Our target is an archaeal protein containing a phosphoribosyltransferase domain, and the sequence we use may be just one domain of it. The site is broad, spanning strands, neighboring helices and loops. Every structure here is a prediction, and every verdict on binding is inferred from those predictions, with nothing measured.

Here is the target: MIHLKNEYSVGNSSKFMSEYVSEKIKHNLDILPFKNFFGENVDLVPVPKSSLMKKGSLWVPEKIAKALSNQGLGNFYPCLERVQSVSKSSYSKSSERPKAIDHFNTIKFVPQIHQPNEIILVDDVITRGSTIMGCANVLRKQFPNISIKGFAVLRTISNPDDFNVIGESCVGNITLRTNGETQRTP

And here is the starting binder, a minibinder of 88 residues: DDDDDDESEDELLKEMQRLAPTVPFYSTAYVSEDEINKLFRKVAKPIFGVDDDFDFDIDDDSEDMDDLRELFLFAYFLYLGDDGYTFR

Predicted structure:
């Protein structure tokens, strides 16, 4: 197994990827198109893994949410738990990825002592956004009136665009279509 | 007879459409799916000795792939560097 828990440094400090990205966000916050997404009144909710977690398992969204919190960009708020694996269910329906409804059905809200103010769901990679959509619906059922947004470090694109600006950030939307698929724009 | 499963799924989809059919999101960077495997092999092969034809699935969040995904993300952001990383 690969020993990916080694830290890599910028300027000789040991860091995880999550810490590196969170520091870049903090240092550049004033020029970011999403400067109003983060703040001390935001609750950072890591999305659960697709499988049931074993003790000590790597949970990258949790590491990102904690690193953002350590930079003052929100409060770590781990209020979601996967209670049934979706990786097994993918072969029972089709050979495709889980849909938002699969996540909605297999993730439960875990009560916390404090009520959230504004929620940002945190993930490492977003493709169609089905995980974030499922999580958002679980949370909306619990909190009818608060703001719920998603954040991912990296997004994939299906159709290559011209990469004139490497690392281009975006603000977009995830939409649940009537056929049950999610569509991310951009 | 699986008609009940179809009707239950339709009711759940209607519920989700009432709850949260749209979620705003933000992300810091993107990569083409076609380039993911090329870049992964470029950065991971010297470190881990993976085969040239190894297919990396960035969407696979299984426990076996978590370490590879974190390595790819870290190497990708280091590859971008300060000059390539834009917050605009």
């Amino acid at each position: 197994m690969i020993h990916l828990k080694n830290e890599y440094s910028v300027g000789n400090s040991s860091k995880f990827m999550s810490e590196y990205v969170s520091e870049k966000i903090k240092h550049n916050l004033d020029i970011l198109p999403f400067k109003n997404f983060f703040g001390e009144n935001v609750d950072l909710v890591p999305v659960p893994k697709s499988s049931l977690m074993k003790k000590g398992s790597l949970w990258v969204p949790e590491k990102i949410a904690k690193a953002l919190s350590n930079q003052g960009l929100g409060n770590f708020y781990p209020c979601l738990e996967r209670v049934q694996s979706v990786s097994k269910s993918s072969y029972s329906k089709s050979s495709e990825r889980p849909k938002a409804i699969d996540h909605f059905n297999t993730i439960k809200f875990v009560p916390q002592i404090h009520q959230p103010n504004e929620i940002i769901l945190v993930d490492d990679v977003i493709t169609r956004g089905s995980t974030i959509m499922g999580c958002a619906n679980v949370l909306r059922k619990q909190f009818p009136n608060i703001s719920i947004k998603g954040f991912a470090v990296l997004r994939t694109i299906s159709n290559p665009d011209d990469f004139n600006v490497i690392g281009e950030s975006c603000v977009g939307n995830i939409t649940l279509r009537t056929n049950g698929e999610t569509q991310r724009t951009p | 007879d699986d008609d009940d499963d179809d009707e239950s799924e339709d009711e759940l989809l209607k519920e989700m459409q009432r709850l949260a059919p749209t979620v705003p999101f933000y992300s810091t960077a993107y990569v083409s799916e076609d380039e993911i495997n090329k870049l992964f092999r470029k950065v991971a092969k010297p470190i881990f000795g993976v085969d040239d034809d190894f297919d990396f699935d960035i969407d696979d969040d299984s426990e076996d792939m978590d370490d590879l995904r974190e390595l790819f993300l870290f190497a990708y952001f280091l590859y971008l560097g300060d000059d390539g990383y834009t917050f605009r």

The binder lays its first helix against the target's I101 and F104. Two strands then run along the target's G150 to I157 and C170 to L176, and its third helix rests near the target's M17 and D124. Each trial alters the best design so far, which we call the reference. Replacements are always in the binder, and the residues they touch belong to the target.

We begin with M16E/V31F/E35D/R88V. M16, in the first helix, lies against the target's I101, F104 and L176, and V31, in the second strand, against L154 and T156. E35 and R88 have no lasting partners. The variant scores far below the reference, and no reliable complex is predicted. A charge in a greasy patch or a bulky ring on the strand could each be responsible.

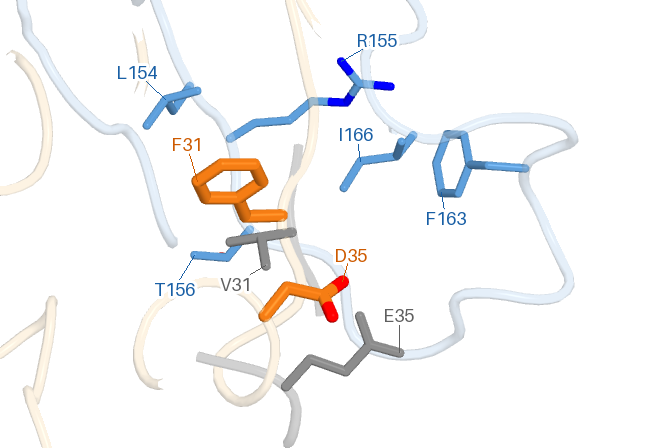
V31F and E35D near target L154, R155 and T156, with old side chains gray, new ones orange and target residues blue. Here and below, any dashes link polar atoms that lie close in one sampled model; the text goes by what most predictions agree on, which may be fewer bonds.

Next comes E9D/M16I, both in the first helix, where each original residue touches the target's I101. This is computed to be unfavorable. D9 only grazes the target, I16 no longer reaches A100, and the binder's E15 loses its salt bridge to K141. Shorter side chains may seat this helix less well.

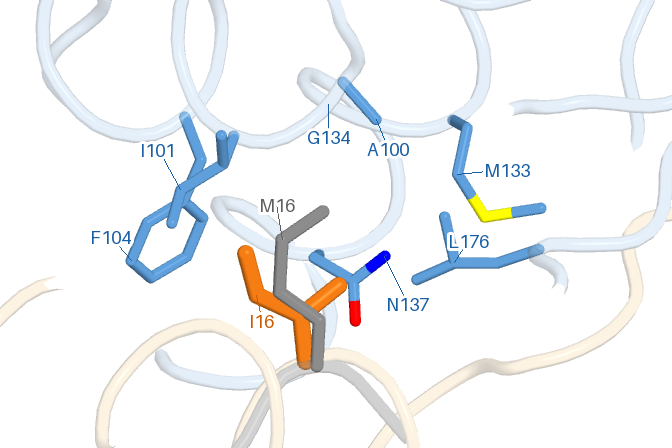
M16I among target A100, I101, F104 and L176.

With F25Y/S32P we alter both strands. F25 nestles among the target's I126, I174 and R184, while S32 only brushes I157 and P160. The pair scores above the reference and replaces it. Y25 adds hydrogen bonds to R184 and the backbone of P186, and P32 settles against P160. Proline may also stiffen the end of the strand, but we cannot divide the credit.

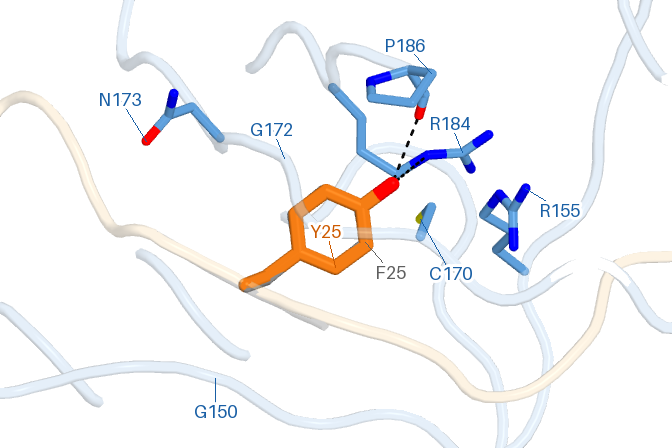
F25Y beside target G150, R184 and P186.

Now take V23F/Y30I/F87Y. V23, in the first strand, meets the target's M133, A136 and K149. Y30 spreads over I157 and F163 and hydrogen-bonds to the V165 backbone, and F87, in the tail, touches L32. The result falls below the reference. F23 reaches I132, but the binder's Y25 loses its bond to R184, I30 gives up V165, and Y87 leaves L32. The larger ring at 23 may displace the strand.

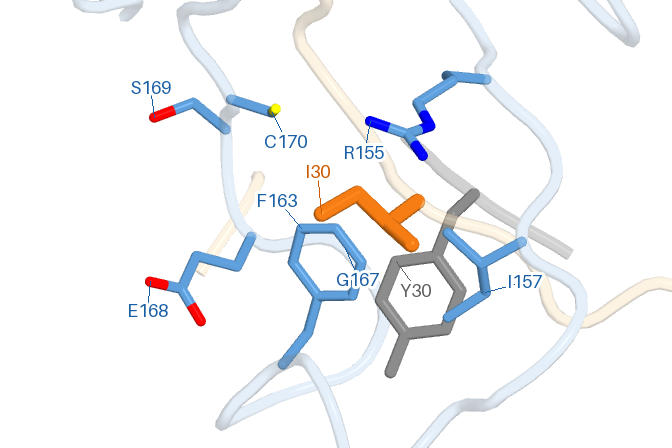
Y30I with target R155, I157 and F163.

V23F/S27Q/L71Y repeats that replacement at 23 in different company. S27 hydrogen-bonds to the target's R155, and L71, in the third helix, touches Y8. This combination is computed to be unfavorable. Y71 gains L4, but Q27 drops the bond to R155, and the binder's Y25 again loses its bond to R184. The repeated disturbance suggests that phenylalanine is too large for position 23.

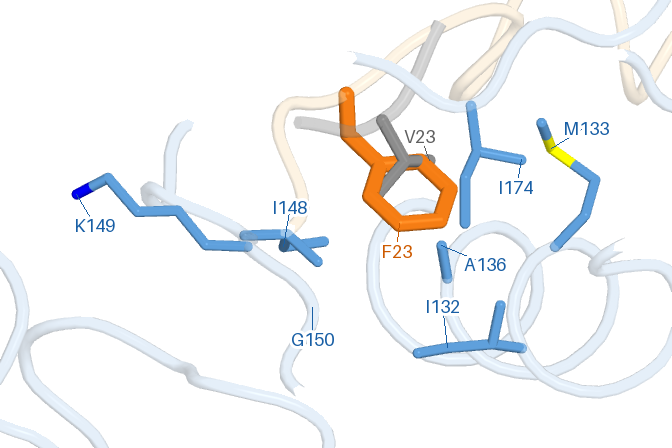
V23F facing target I132, M133 and A136.

Consider Y26R/L73F. Y26, in the first strand, sits in a hydrophobic cluster including the target's F34, F37, F38 and I120. L73, in the third helix, touches M17, D124 and V125. The variant scores level with the reference, which we keep. R26 retains F34, F37 and the strand pairing and bonds to the P33 backbone, while F73 adds V60. Arginine's long hydrocarbon stem may partly substitute for a ring, or the two changes may offset each other.

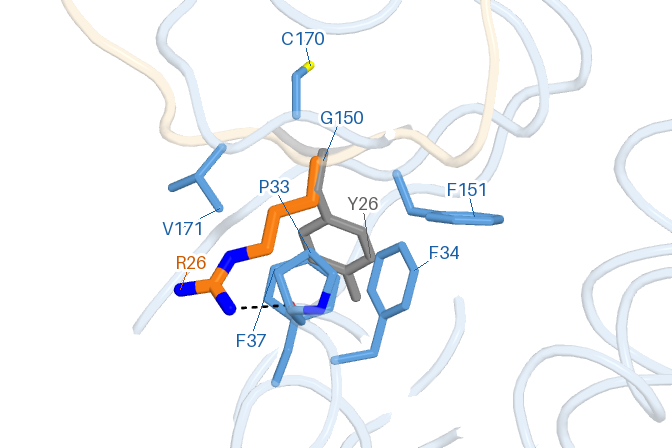
Y26R alongside target P33, F34 and F37.

D60V/D66L removes two acids. D60, in a loop, has no steady partner, whereas D66, in the third helix, forms a salt bridge with the target's K49. The computed effect is strongly unfavorable. V60 finds no partner either, and L66 merely skims K49 and L58. Losing the charge pair is a plausible cause, though an exposed valine might also hurt.

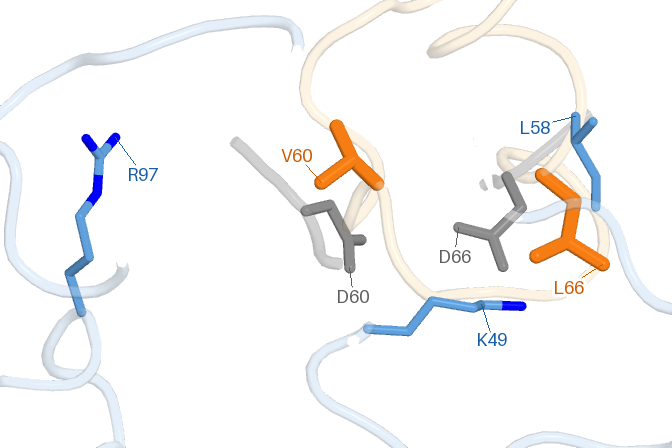
D66L and D60V near target K49, L58 and R97.

We turn to V23P/V31L/D60L/F72M. Both valines hydrogen-bond through their backbones, V23 to the target's I174 and V31 to R155 and I157. D60 is unpaired, and F72 just brushes L154. The design lands far below the reference, without a dependable predicted pose. Proline lacks the backbone hydrogen used in strand pairing, and leucine favors strands less than valine does, so either could contribute.

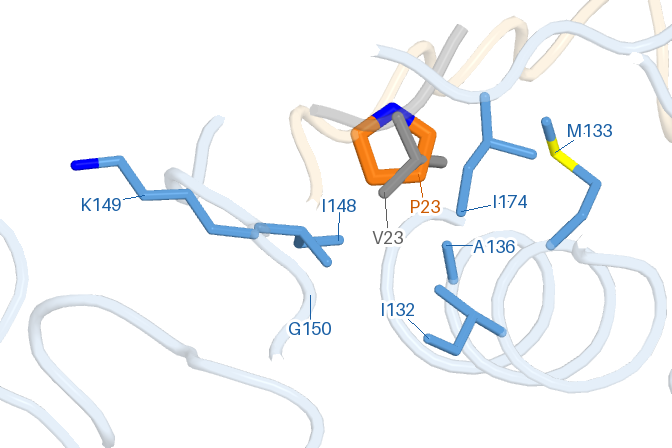
V23P by target M133, A136 and I174.

In L13I/Y26H, the first-helix leucine touches the target's L176 and G180, and the tyrosine occupies its hydrophobic cluster. These replacements score below the reference. I13 loses L176, while H26 keeps the backbone pairing but loses F38, I120 and F151. Arginine lost those too in a neutral trial, so thinner packing at 26 is probably only part of the explanation.

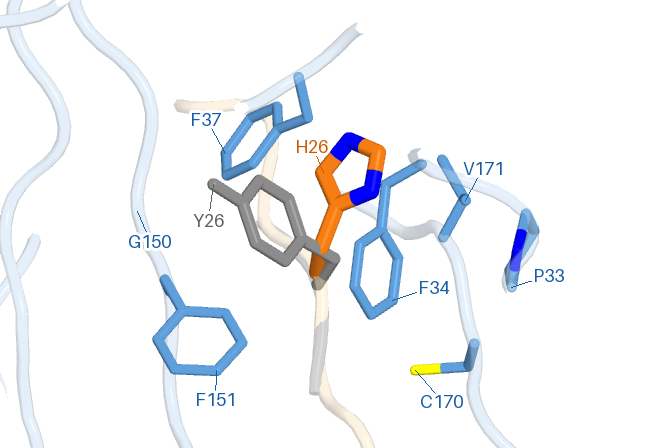
Y26H next to target F34, F37 and F151.

Y25F/Y26P/V31T stays within the strands. Y25 bonds to the target's R184, Y26 pairs with the backbone of G150 and A152, and V31 with R155 and I157. The set is computed to be highly unfavorable. F25 lacks the hydroxyl bonds, P26 loses the pairing with G150, and T31 loses that with I157. The likely problem is a shared sheet weakened in both strands.

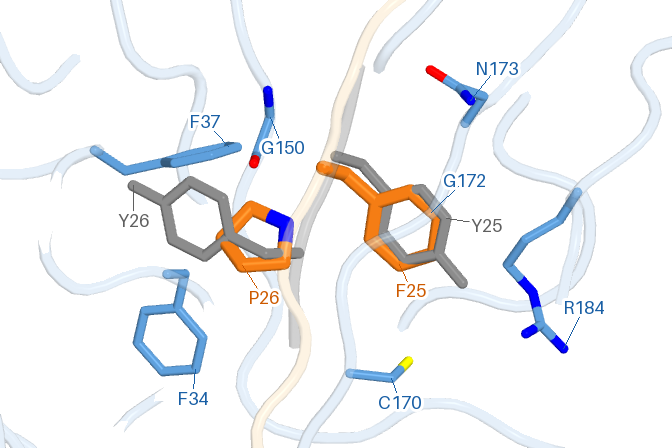
Y25F and Y26P with target F34, F37, G150 and R184.

Then we have Y26M/V31D/P32W/D67Y. Y26 covers the target's F34 and F37, V31 meets L154, P32 rests on P160, and D67 hardly reaches L58. This scores far below the reference, and the prediction offers no trustworthy arrangement. Aspartate is one suspect, being a poor strand former placed beside a leucine, but nothing isolates it.

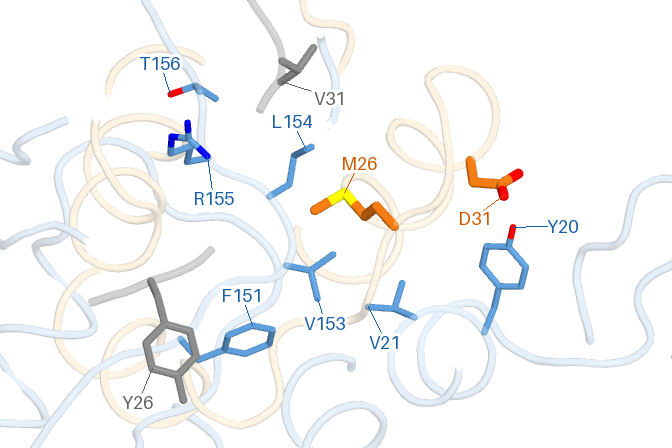
Y26M and V31D, laid onto the reference's pose, near target F151, L154 and T156.

Our next trial is L19N/Y25F/Y26F/A29V. L19, in the first helix, touches the target's F104, R140 and K141. The tyrosines sit by R184 and F34 respectively, and A29 pairs with V153 and R155. The computed change is favorable, giving us a new reference. F26 keeps its cluster and adds packing against K149 and G150, V29 reaches L154, and N19 retains only R140. Better hydrophobic packing may explain the gain, and the hydroxyl bonds at 25 appear dispensable.

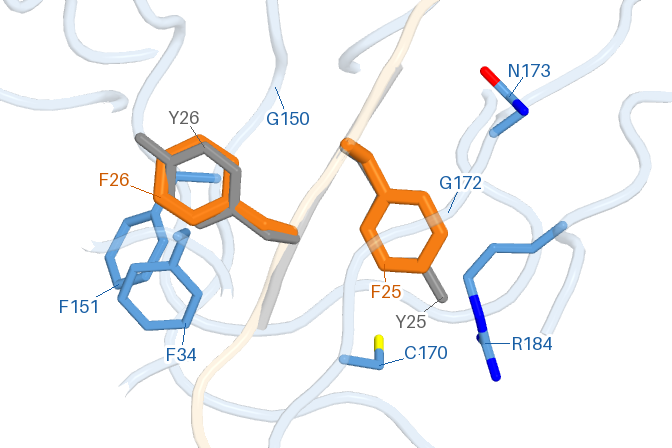
Y25F and Y26F among target F34, F151, G172 and R184.

From there we try E15D/F25L/D66F. E15 and D66 form salt bridges with the target's K141 and K49, and F25 fills the space by I126, C170 and G172. The variant comes in far below the reference. Both bridges vanish, L25 packs less widely, and the first helix loses other contacts as well. Aspartate is probably too short at 15, and once more a hydrophobic residue at 66 accompanies a large loss.

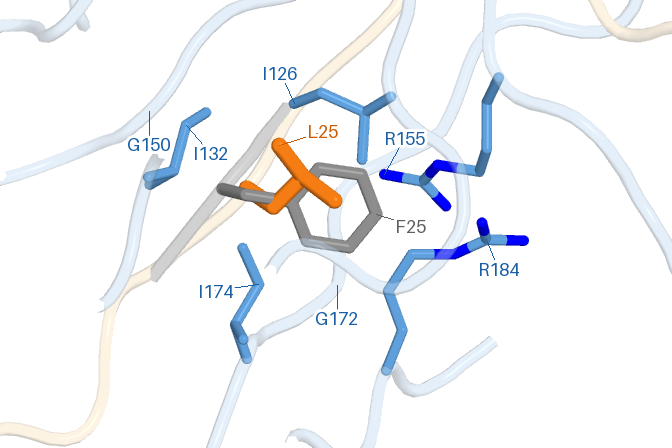
F25L beside target I126, I174 and R184.

F25L/F26L/P32F/F87L moves rings around. F25 and F26 lie against the target's I126 and F34 respectively, P32 against I157 and P160, and F87 against K24, I25, N28 and L32. Together they are computed to be unfavorable. F32 keeps proline's partners, but L25 loses R155 and N173, L26 loses I120 and K149, and L87 loses I25 and N28. Leucine seems to cover these surfaces less fully.

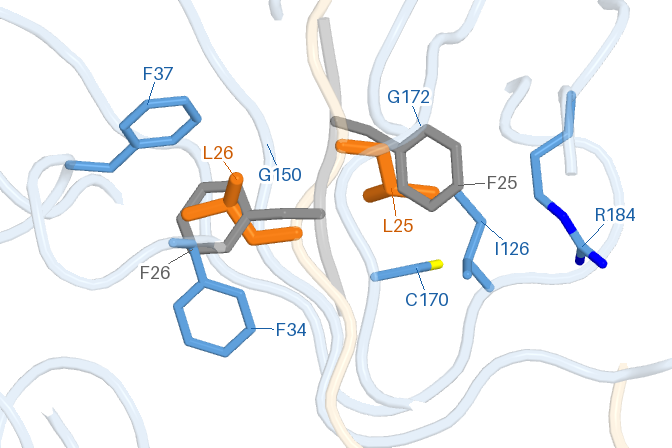
F25L and F26L with target F34, F37, I126 and R184.

Now for V29A/L73I/L78E. V29 and L73 both touch the target's L154, and L78, in the third helix, touches Y8 and Y20. This design scores above the reference and is carried forward. A29 and I73 both release L154, E78 keeps only Y20, and the binder's T28 gains a backbone bond to A152 while losing one to S169. The contacts offer no clear explanation for the gain.

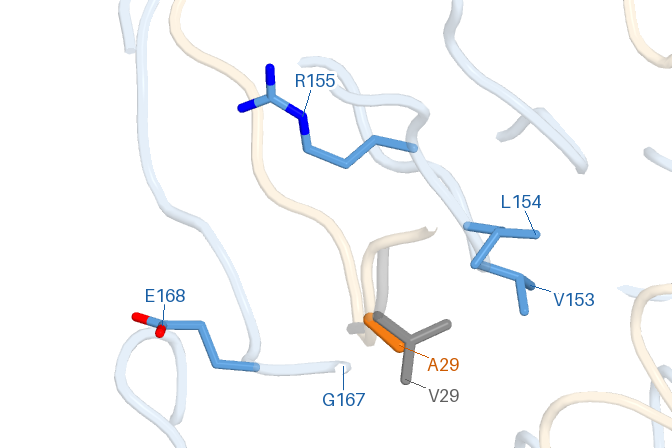
V29A near target V153, L154 and R155.

F25Y/G81V/D82K revisits the ring beside the target's R184 and alters two third-helix residues with no stable partners. The score is essentially unchanged, so the reference stands. Y25 again bonds to R184 and P186, V81 grazes Y20, and K82 stays free. Those added hydrogen bonds seem to bring little net benefit.

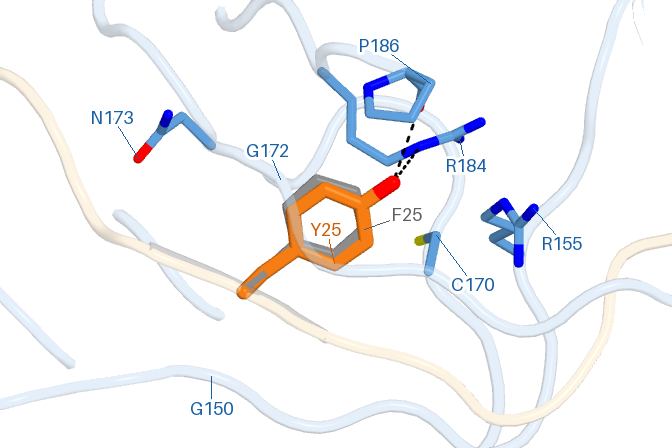
F25Y by target G172, R184 and P186.

Take L12Q/F25V/F72I/F74L. L12 touches the target's I101, and F25 reaches R155 and R184. In the third helix, F72 meets L154, and F74 spans Y8, V10, F16, M17 and Y20. The variant scores below the reference. Q12 trades I101 for a hydrogen bond to N105, V25 loses both arginines, I72 disengages, and L74 keeps only V10 and M17. Reduced packing is the likely cost.

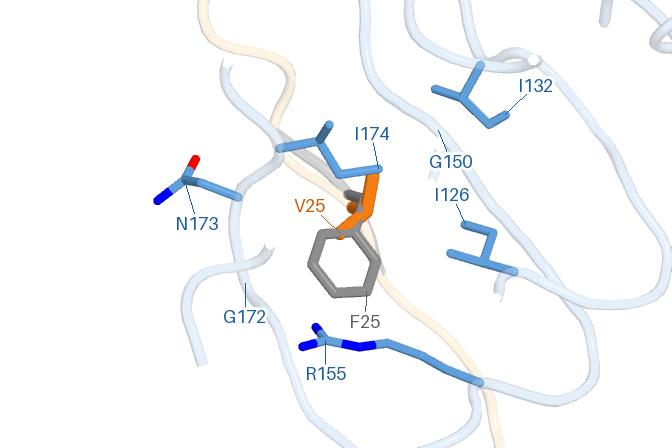
F25V facing target I126, G150 and I174.

F26P/Y30A/V31T/F74P touches both strands and the third helix. F26 pairs with the target's G150 and A152, Y30 covers F163 and V165, V31 meets L154 and T156, and F74 spans the patch around M17. The outcome is computed to be very unfavorable. P26 loses the G150 bond, A30 loses V165 and I166, T31 loses its packing, and P74 holds only M17. The prolines probably disrupt both strand pairing and the helix.

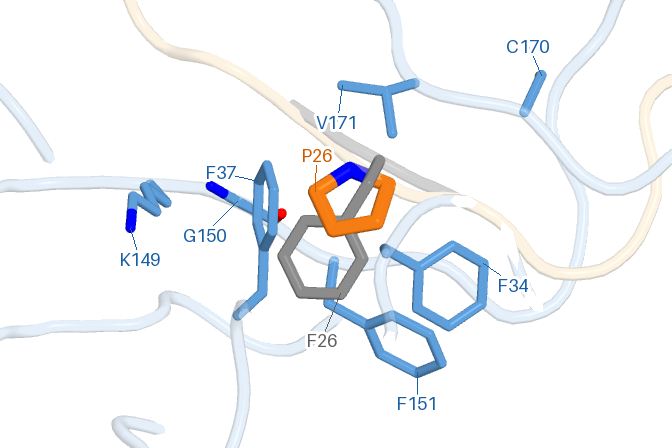
F26P with target F34, F37 and G150.

The best design overall is therefore the reference produced by V29A/L73I/L78E. It differs from the start by L19N/Y26F/S32P/L73I/L78E, scores far above it, and has a confidently predicted interface.

Here is its sequence: DDDDDDESEDELLKEMQRNAPTVPFFSTAYVPEDEINKLFRKVAKPIFGVDDDFDFDIDDDSEDMDDLRELFIFAYFEYLGDDGYTFR

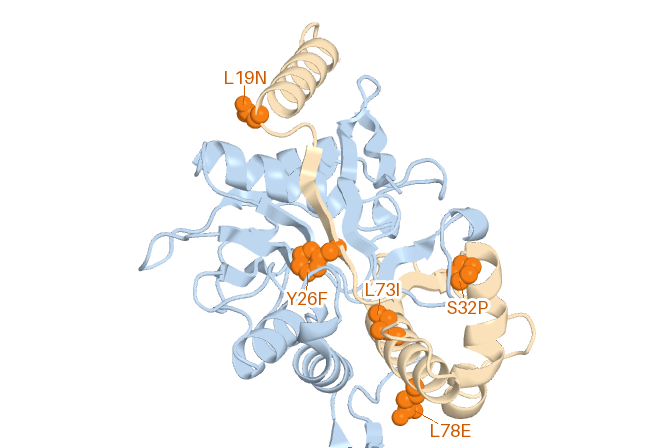
The whole final complex, with the target pale blue, the binder pale orange and side chains that differ from the start as orange spheres.

So what does this target want? Every trial combines replacements, so the lessons for individual positions are inferences. Above all, the predictions favor binder strands, from about position 23 to 31, that pair backbone to backbone with the target. They favor a compact valine at 23 and phenylalanine or tyrosine at 25, by the target's I126 and R184. Position 26 suits phenylalanine or tyrosine against the target's F34 cluster, although arginine is tolerated alongside L73F. Tyrosine at 30 covers the target's F163, and valine belongs at 31, where every variant with a substitute scores far lower.

Around that core, the predictions favor methionine at 16 against the target's I101 and F104, and phenylalanine at 74 against the patch around M17. They also favor the acids E15 and D66, paired with the target's K141 and K49. What they argue against is proline at 23, 26 or 74, extra bulk at 23, aliphatic residues in place of the ring at 25, and hydrophobic residues at 60 or 66.